# Engineering a minibinder against a DUF3783 protein

The target is a DUF3783 domain-containing protein from Mesotoga.

Target sequence: MSEAGHKRSILLYCDRSAFERLLDLFADVSLIDCKGQENEIIGEILENGEGVRKEKTGNGEDGLCYAVFDGFSDESLGNAIDTIRHYTGREWVFATTTESNLSWRMNELLIELTEEHNYFRKARQKKVE

Starting binder: MKSFTIEIEGYSFLILISEFLGVETIPLKVKDENITYIEPFDEEETLEFILDILKEYVEYKKR

Computed backbone of the complex, before any changes:
Amino acid sequence: MSEAGHKRSILLYCDRSAFERLLDLFADVSLIDCKGQENEIIGEILENGEGVRKEKTGNGEDGLCYAVFDGFSDESLGNAIDTIRHYTGREWVFATTTESNLSWRMNELLIELTEEHNYFRKARQKKVE
Amino acid sequence: MKSFTIEIEGYSFLILISEFLGVETIPLKVKDENITYIEPFDEEETLEFILDILKEYVEYKKR
Repeated sequence: MSEAGHKRSILLYCDRSAFERLLDLFADVSLIDCKGQENEIIGEILENGEGVRKEKTGNGEDGLCYAVFDGFSDESLGNAIDTIRHYTGREWVFATTTESNLSWRMNELLIELTEEHNYFRKARQKKVE
Repeated sequence: MKSFTIEIEGYSFLILISEFLGVETIPLKVKDENITYIEPFDEEETLEFILDILKEYVEYKKR
């Protein structure tokens, strides 16, 4: 029986090398490669694992990787984030699924996550200055 | 590892403090639309500083 009662998933939007490295680090977690699924609905990606593929539209920012967690407890979420950062060396944006964003397309979510990431980065720089 | 939720005007943020990399704060916003994480704050950043940034973010999103 899983800790969340059912399946835990991580939606990954990153280069293939990072994805493959993470496969070895998570045992009871469904890792889903979301490259090529930019126009698919988040909730459908979680249900199918491989949604309908379309032409790439790539709405993430160059140099950023994204991980979206579904079904994690707070403690397991923190551990997973630390693991991903430690073992991949990429610049990550992390999020969780919500009732609201399950109906969003992946590209819509990537755009919002990028905006929030950049806002906080600039806000922290501004406060320090 | 410690965690707690902060709510500002209907926006919820989950703060995670990881023992692996020292004190890390990763706010989560949950208001029916999205949740995001930001990079961990260094140990010299205070909860007050984090709260100020979150309040400014909420005002930015409300526009």

All structures and outcomes here are computed predictions, and none has been tested in the laboratory.

## The binder's helix, fourth strand and nearby loops

The first step applies P40E+Y57V+Y60I to the starting binder, which serves as the template, the best design so far. Binder P40 rests against target R85 and makes a backbone hydrogen bond to R124. On the binder's helix, Y57 hydrogen-bonds to target E116 and lies against Y119 and F120, while Y60 touches target Y119 and hydrogen-bonds to E115.

Computed binding goes down, and the template stays. The variant has no reliable placement on the target. Losing the aromatic rings may matter, but their effect cannot be separated from that of replacing the proline.

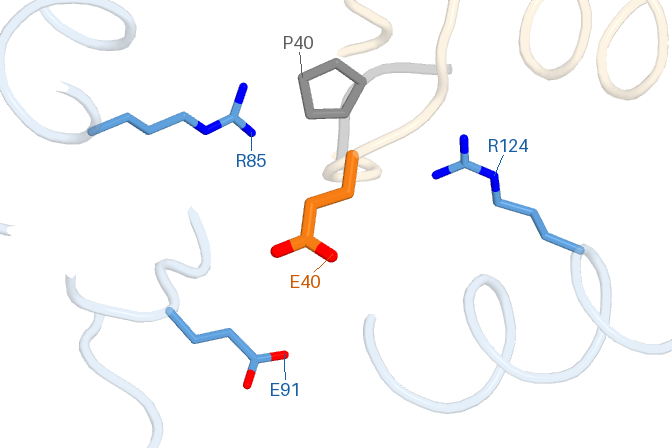
P40E is overlaid on the template's pose, with the old side chain gray, the new one orange, and target R85, E91 and R124 blue. Only one of the repeated predictions is pictured each time, with dashes for its possible hydrogen bonds; only those that persist from model to model count as bonds in the text.

Next, E45W replaces a binder loop glutamate that forms a salt bridge with target R124. Computed binding holds about level, so the mutation is not kept. The tryptophan finds no lasting partner, and binder I53 loses touch with target R124. This salt bridge appears dispensable.

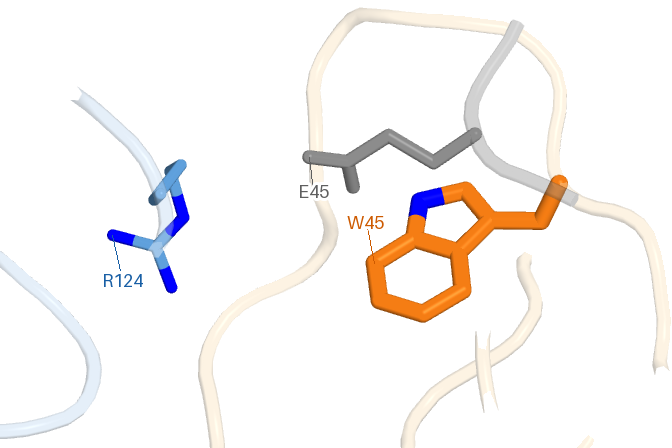
E45W is shown with target R124.

N34D alters a binder loop residue that only grazes target T98, N101, W104, E112 and E116. Computed binding goes up, and N34D enters the template. The aspartate merely brushes target T98. Elsewhere, binder T36 gains contact with target T96, and binder Y60 loses its hydrogen bond to target E115. The loop may settle more favorably, although these contacts do not clearly explain the gain.

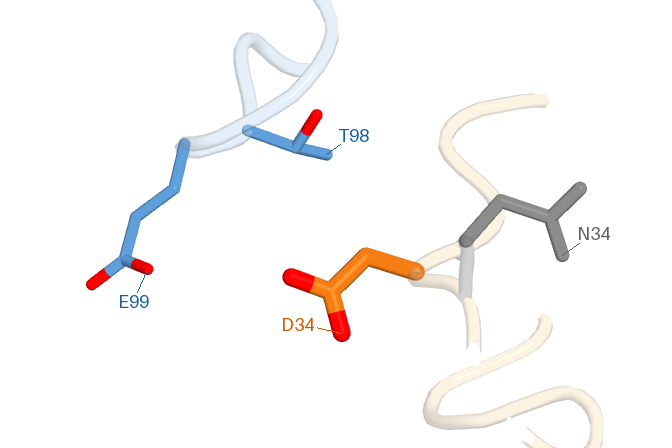
N34D appears near target T98 and E99, with the earlier binder overlaid on the new pose.

D52H+I53V+Y57K returns to the binder's helix. D52 lightly touches target K127, I53 lies against target F120 and R124, and Y57 meets target E116, Y119 and F120. The combination lowers computed binding and is discarded. No dependable pose emerges. A smaller side chain at 53 and a charged one at 57 could both uncover target F120, but no mutation is isolated here.

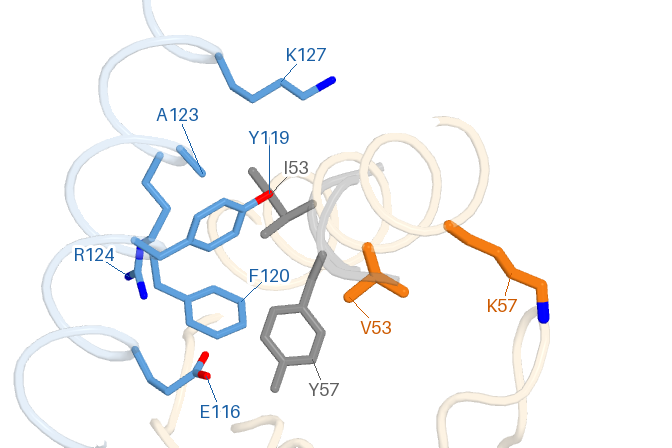
Y57K and I53V are overlaid on the template's pose near target E116, Y119, F120 and R124.

Y37G removes the side chain of a binder loop tyrosine that sits among target V93, E116, H117 and F120 and hydrogen-bonds to H117. Computed binding falls sharply, and the template keeps Y37. The variant cannot be placed with confidence. Glycine probably leaves the ring's space empty, and it may also make the loop more flexible.

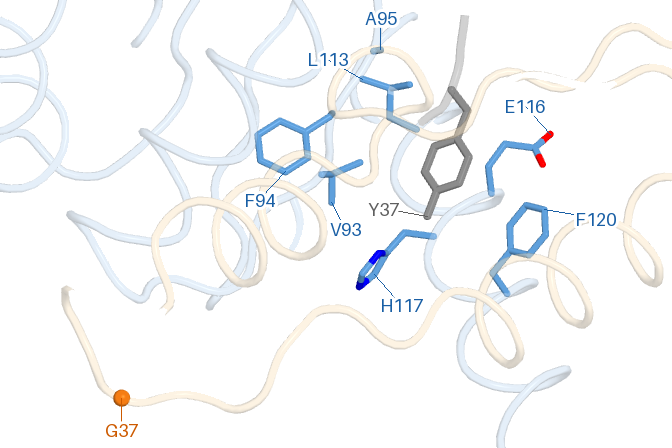
Y37G is overlaid on the template's pose among target V93, E116, H117 and F120.

## The binder's strands and neighboring positions

In S18K+Y37N+F41E, the same tyrosine changes along with two strand residues. Binder S18 hydrogen-bonds to target D82, and binder F41 leans on target R124. Computed binding drops, so none is retained. The pose is too uncertain to assign contacts. Although the new charges look complementary to the target's, asparagine is unlikely to fill the space of a tyrosine, and any of the three mutations could contribute.

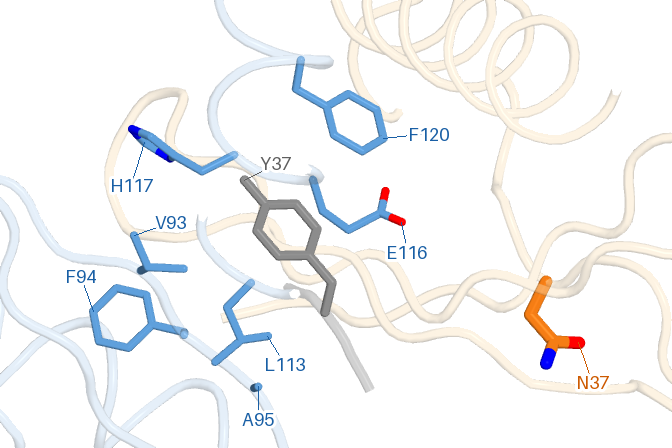
Y37N is overlaid on the template's pose beside target V93, H117 and F120.

L16Y enlarges a residue on the binder's second strand that only skims target D74 and G78. There is little change in computed binding, and L16 stays. The tyrosine lies against target G78 and hydrogen-bonds to its backbone. Binder D34 and E45 gain packing against target S100 and R124, respectively, while binder T36 loses its packing against target T96. These changes may offset one another.

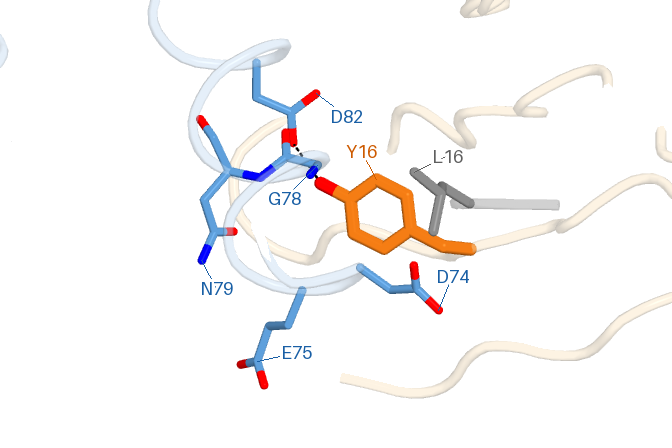
L16Y is shown with target D74, G78 and D82.

L16R+E45Q+D52Y changes that leucine together with binder E45, which pairs with target R124, and binder D52, which grazes target K127. Computed binding goes down, leaving the template as it is. Without a trustworthy pose, the cause is unclear. Positions 16 and 45 have each tolerated another residue, so the loss may reflect these particular side chains, D52Y or the combination.

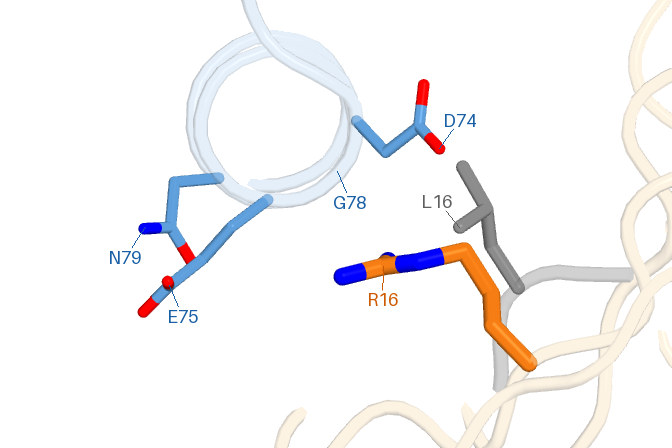
L16R is overlaid on the template's pose near target D74, E75 and G78.

L54K puts a charge at a binder helix position that makes only glancing contact with target F120. The step reduces computed binding and is rejected. No convincing complex is predicted. Because the leucine offers so little direct contact, it may instead support the binder's own hydrophobic core, where a lysine would be costly to bury.

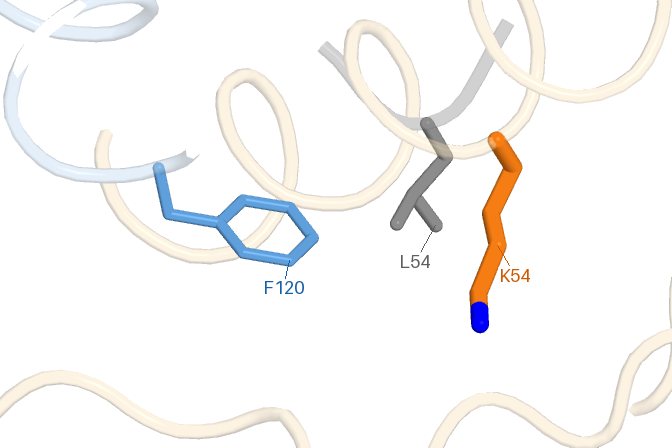
L54K is overlaid on the template's pose beside target F120.

The next step is E39Y+E45D+Y60R. Both binder glutamates form salt bridges with target R124, E39 also touches target F120, and binder Y60 rests on target Y119. Computed binding is essentially unchanged, and the template stands.

Binder Y39 now hydrogen-bonds to target E116 and contacts F120, D45 keeps the bridge to target R124, and R60 pairs with target E116. Nearby contacts rearrange: target F120, for example, gains binder P40 and F41 but loses Y37. The variant seems to trade one set of interactions for another of similar value.

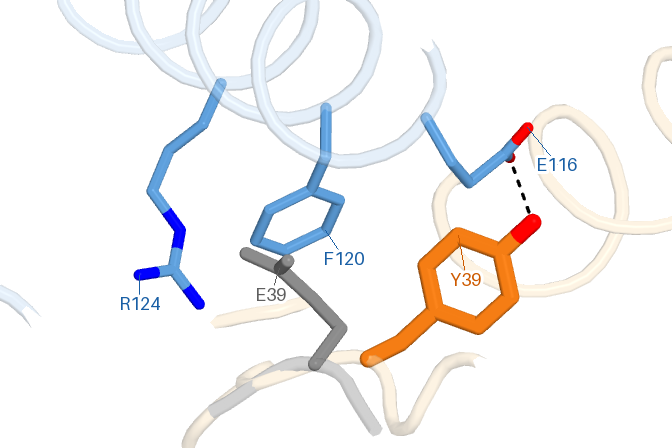
E39Y is shown with target E116, F120 and R124.

## The loop along the target's strand and the flanking contacts

T36R changes a binder loop residue that lies against target T96 and shares a backbone-to-backbone hydrogen bond with it. Computed binding rises, and T36R joins N34D in the template. Arginine keeps both interactions, so the contacts leave the improvement unexplained. A hydrogen bond between main chains can survive a very different side chain, as it does here.

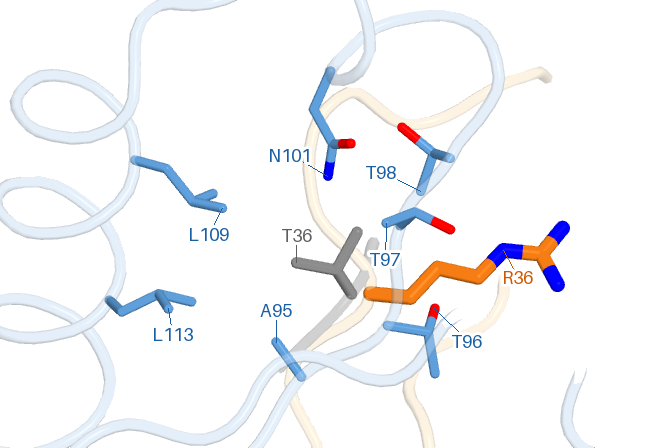
T36R is shown with target A95, T96, T98 and N101.

M1I+Y37T+E56F spans the interface. Binder M1 touches target G78, and Y37 occupies its site among target V93, E116, H117 and F120. Binder E56 makes a backbone hydrogen bond to target Y119 and a salt bridge with K127. Computed binding goes down steeply, and the set is dropped. The variant has no reliable pose. Losing Y37 is a plausible cause, given Y37G, but the other mutations may add to the damage.

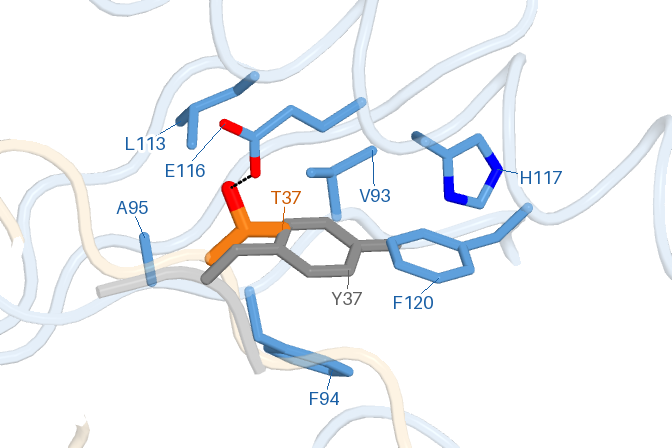
Y37T is shown among target V93, E116, H117 and F120.

T25R+P27H+E56D changes two residues on the binder's third strand, neither in steady contact with the target. It also shortens the helix glutamate that engages target Y119 and K127. Computed binding goes up by a large margin, and all three mutations pass into the template.

Binder H27 fits against target G78 and I81 and hydrogen-bonds to D82. Binder D56 preserves the glutamate's interactions, while R25 sits near target R85, a potentially repulsive pairing. Binder F20 gains contact with target D82, T83 and H86, as binder L21 leaves D82. Histidine offers a flat ring with polar nitrogens, which plausibly suits this partly hydrophobic, partly acidic helix face. Still, no variant separates the three contributions.

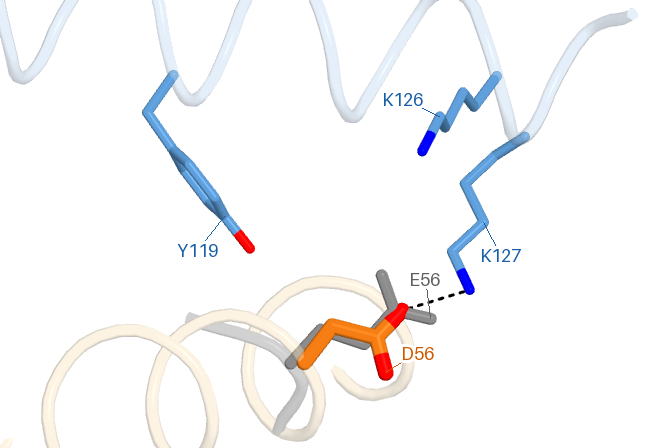
E56D is shown with target Y119, K126 and K127.

## Around the target's C-terminal helix

In S3K+E48D+I53Y, binder S3 and E48 begin without a regular target partner, whereas I53 nestles against target F120, R124 and K127. A large fall in computed binding follows, and the template is unchanged. Binder K3 forms a salt bridge with target D74, D48 remains unengaged, and Y53 contacts target A123 and R124 and hydrogen-bonds to their backbone. However, the salt bridges from binder D42 to target R124 and from binder D52 to target K127 disappear. The bulky tyrosine may be displacing its neighbors.

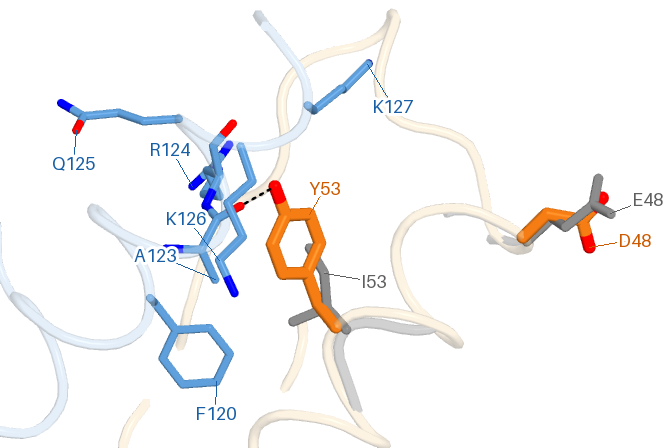
I53Y and E48D are shown with target F120, A123, R124 and K127.

I53Y alone then replaces the same isoleucine beside target F120, R124 and K127. Computed binding goes down, though less severely, and I53 is retained. The tyrosine touches target A123 and K127 and makes a backbone hydrogen bond to Y119. In both Y53 variants, this position loses target F120 and binder D42 loses its bridge to target R124, suggesting that the ring fits poorly. The larger loss in the preceding step implies an added cost from S3K, E48D or both in that setting.

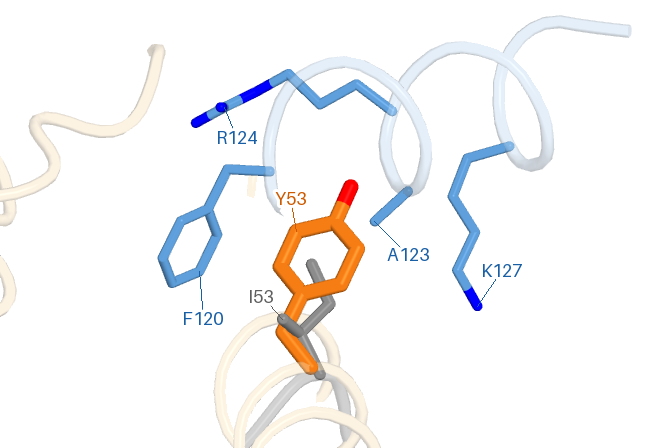
I53Y is shown with target F120, A123, R124 and K127.

D42E lengthens a binder loop aspartate that forms salt bridges with target R85 and R124. Computed binding stays about the same, and D42 remains. Glutamate keeps only the bridge to R85. The link to R124 therefore seems expendable, and its loss alone probably does not explain the I53Y results.

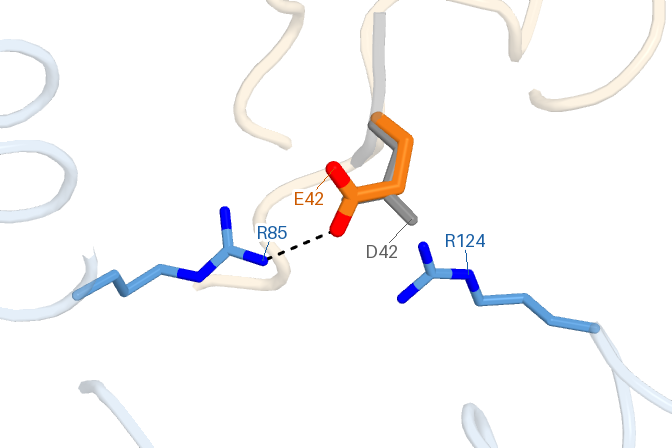
D42E is shown with target R85 and R124.

D56Y replaces the binder helix aspartate that pairs with target K127 and makes a backbone hydrogen bond to Y119. Computed binding drops sharply, so the template keeps D56. The tyrosine gives up both interactions and lies against target K122, A123 and K126. Among other shifts, binder Y57 loses its backbone hydrogen bond to target Y119, D42 its bridge to target R124, and L14 its contact with target D74. An acid at 56 probably helps position the helix, since glutamate and aspartate both reach target K127.

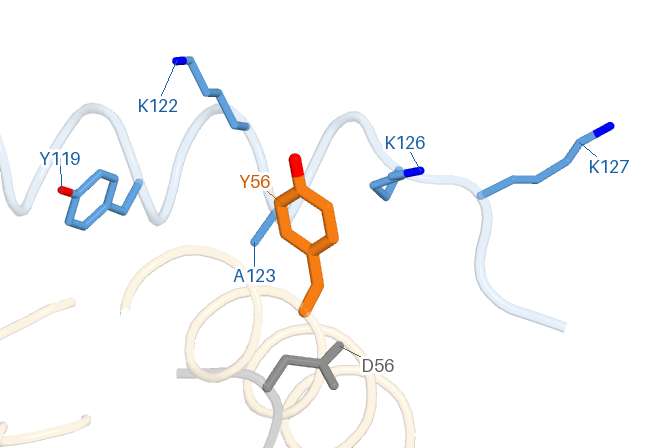
D56Y is shown with target Y119, K122, A123, K126 and K127.

## The interface as a whole

The best design carries T25R+P27H+N34D+T36R+E56D. Its computed binding is far above that of the starting binder, and its interface is confidently predicted.

Final binder: MKSFTIEIEGYSFLILISEFLGVERIHLKVKDEDIRYIEPFDEEETLEFILDILKDYVEYKKR

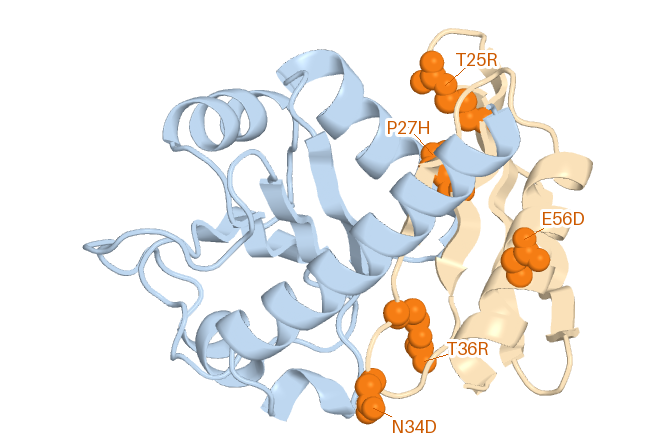
The final complex shows the target in pale blue and the binder in pale orange, with side chains that differ from the start as orange spheres.

The predictions favor a binder that follows the target's strand, with backbone hydrogen bonds from binder R36 to target T96 and from binder I38 to target F94. Between them, they favor a tyrosine at 37, filling the site around target V93, H117 and F120. Aspartate at 34 and arginine at 36 each raise computed binding as single mutations, for uncertain reasons.

Against the target's C-terminal helix, the favored binder has a compact hydrophobic isoleucine at 53 and an acid at 56 facing target K127. Tyrosine at 57 also looks useful, though it is replaced only in combinations. Against the helix bearing target D82, the best design places binder H27 and F20, an arrangement that comes with T25R+P27H+E56D as a group.

Binder positions 16, 42 and 45 tolerate some substitutions without benefit. The predictions argue against a small residue at 37, a lysine at 54, and a tyrosine at 53 or 56, even where that ring makes new contacts.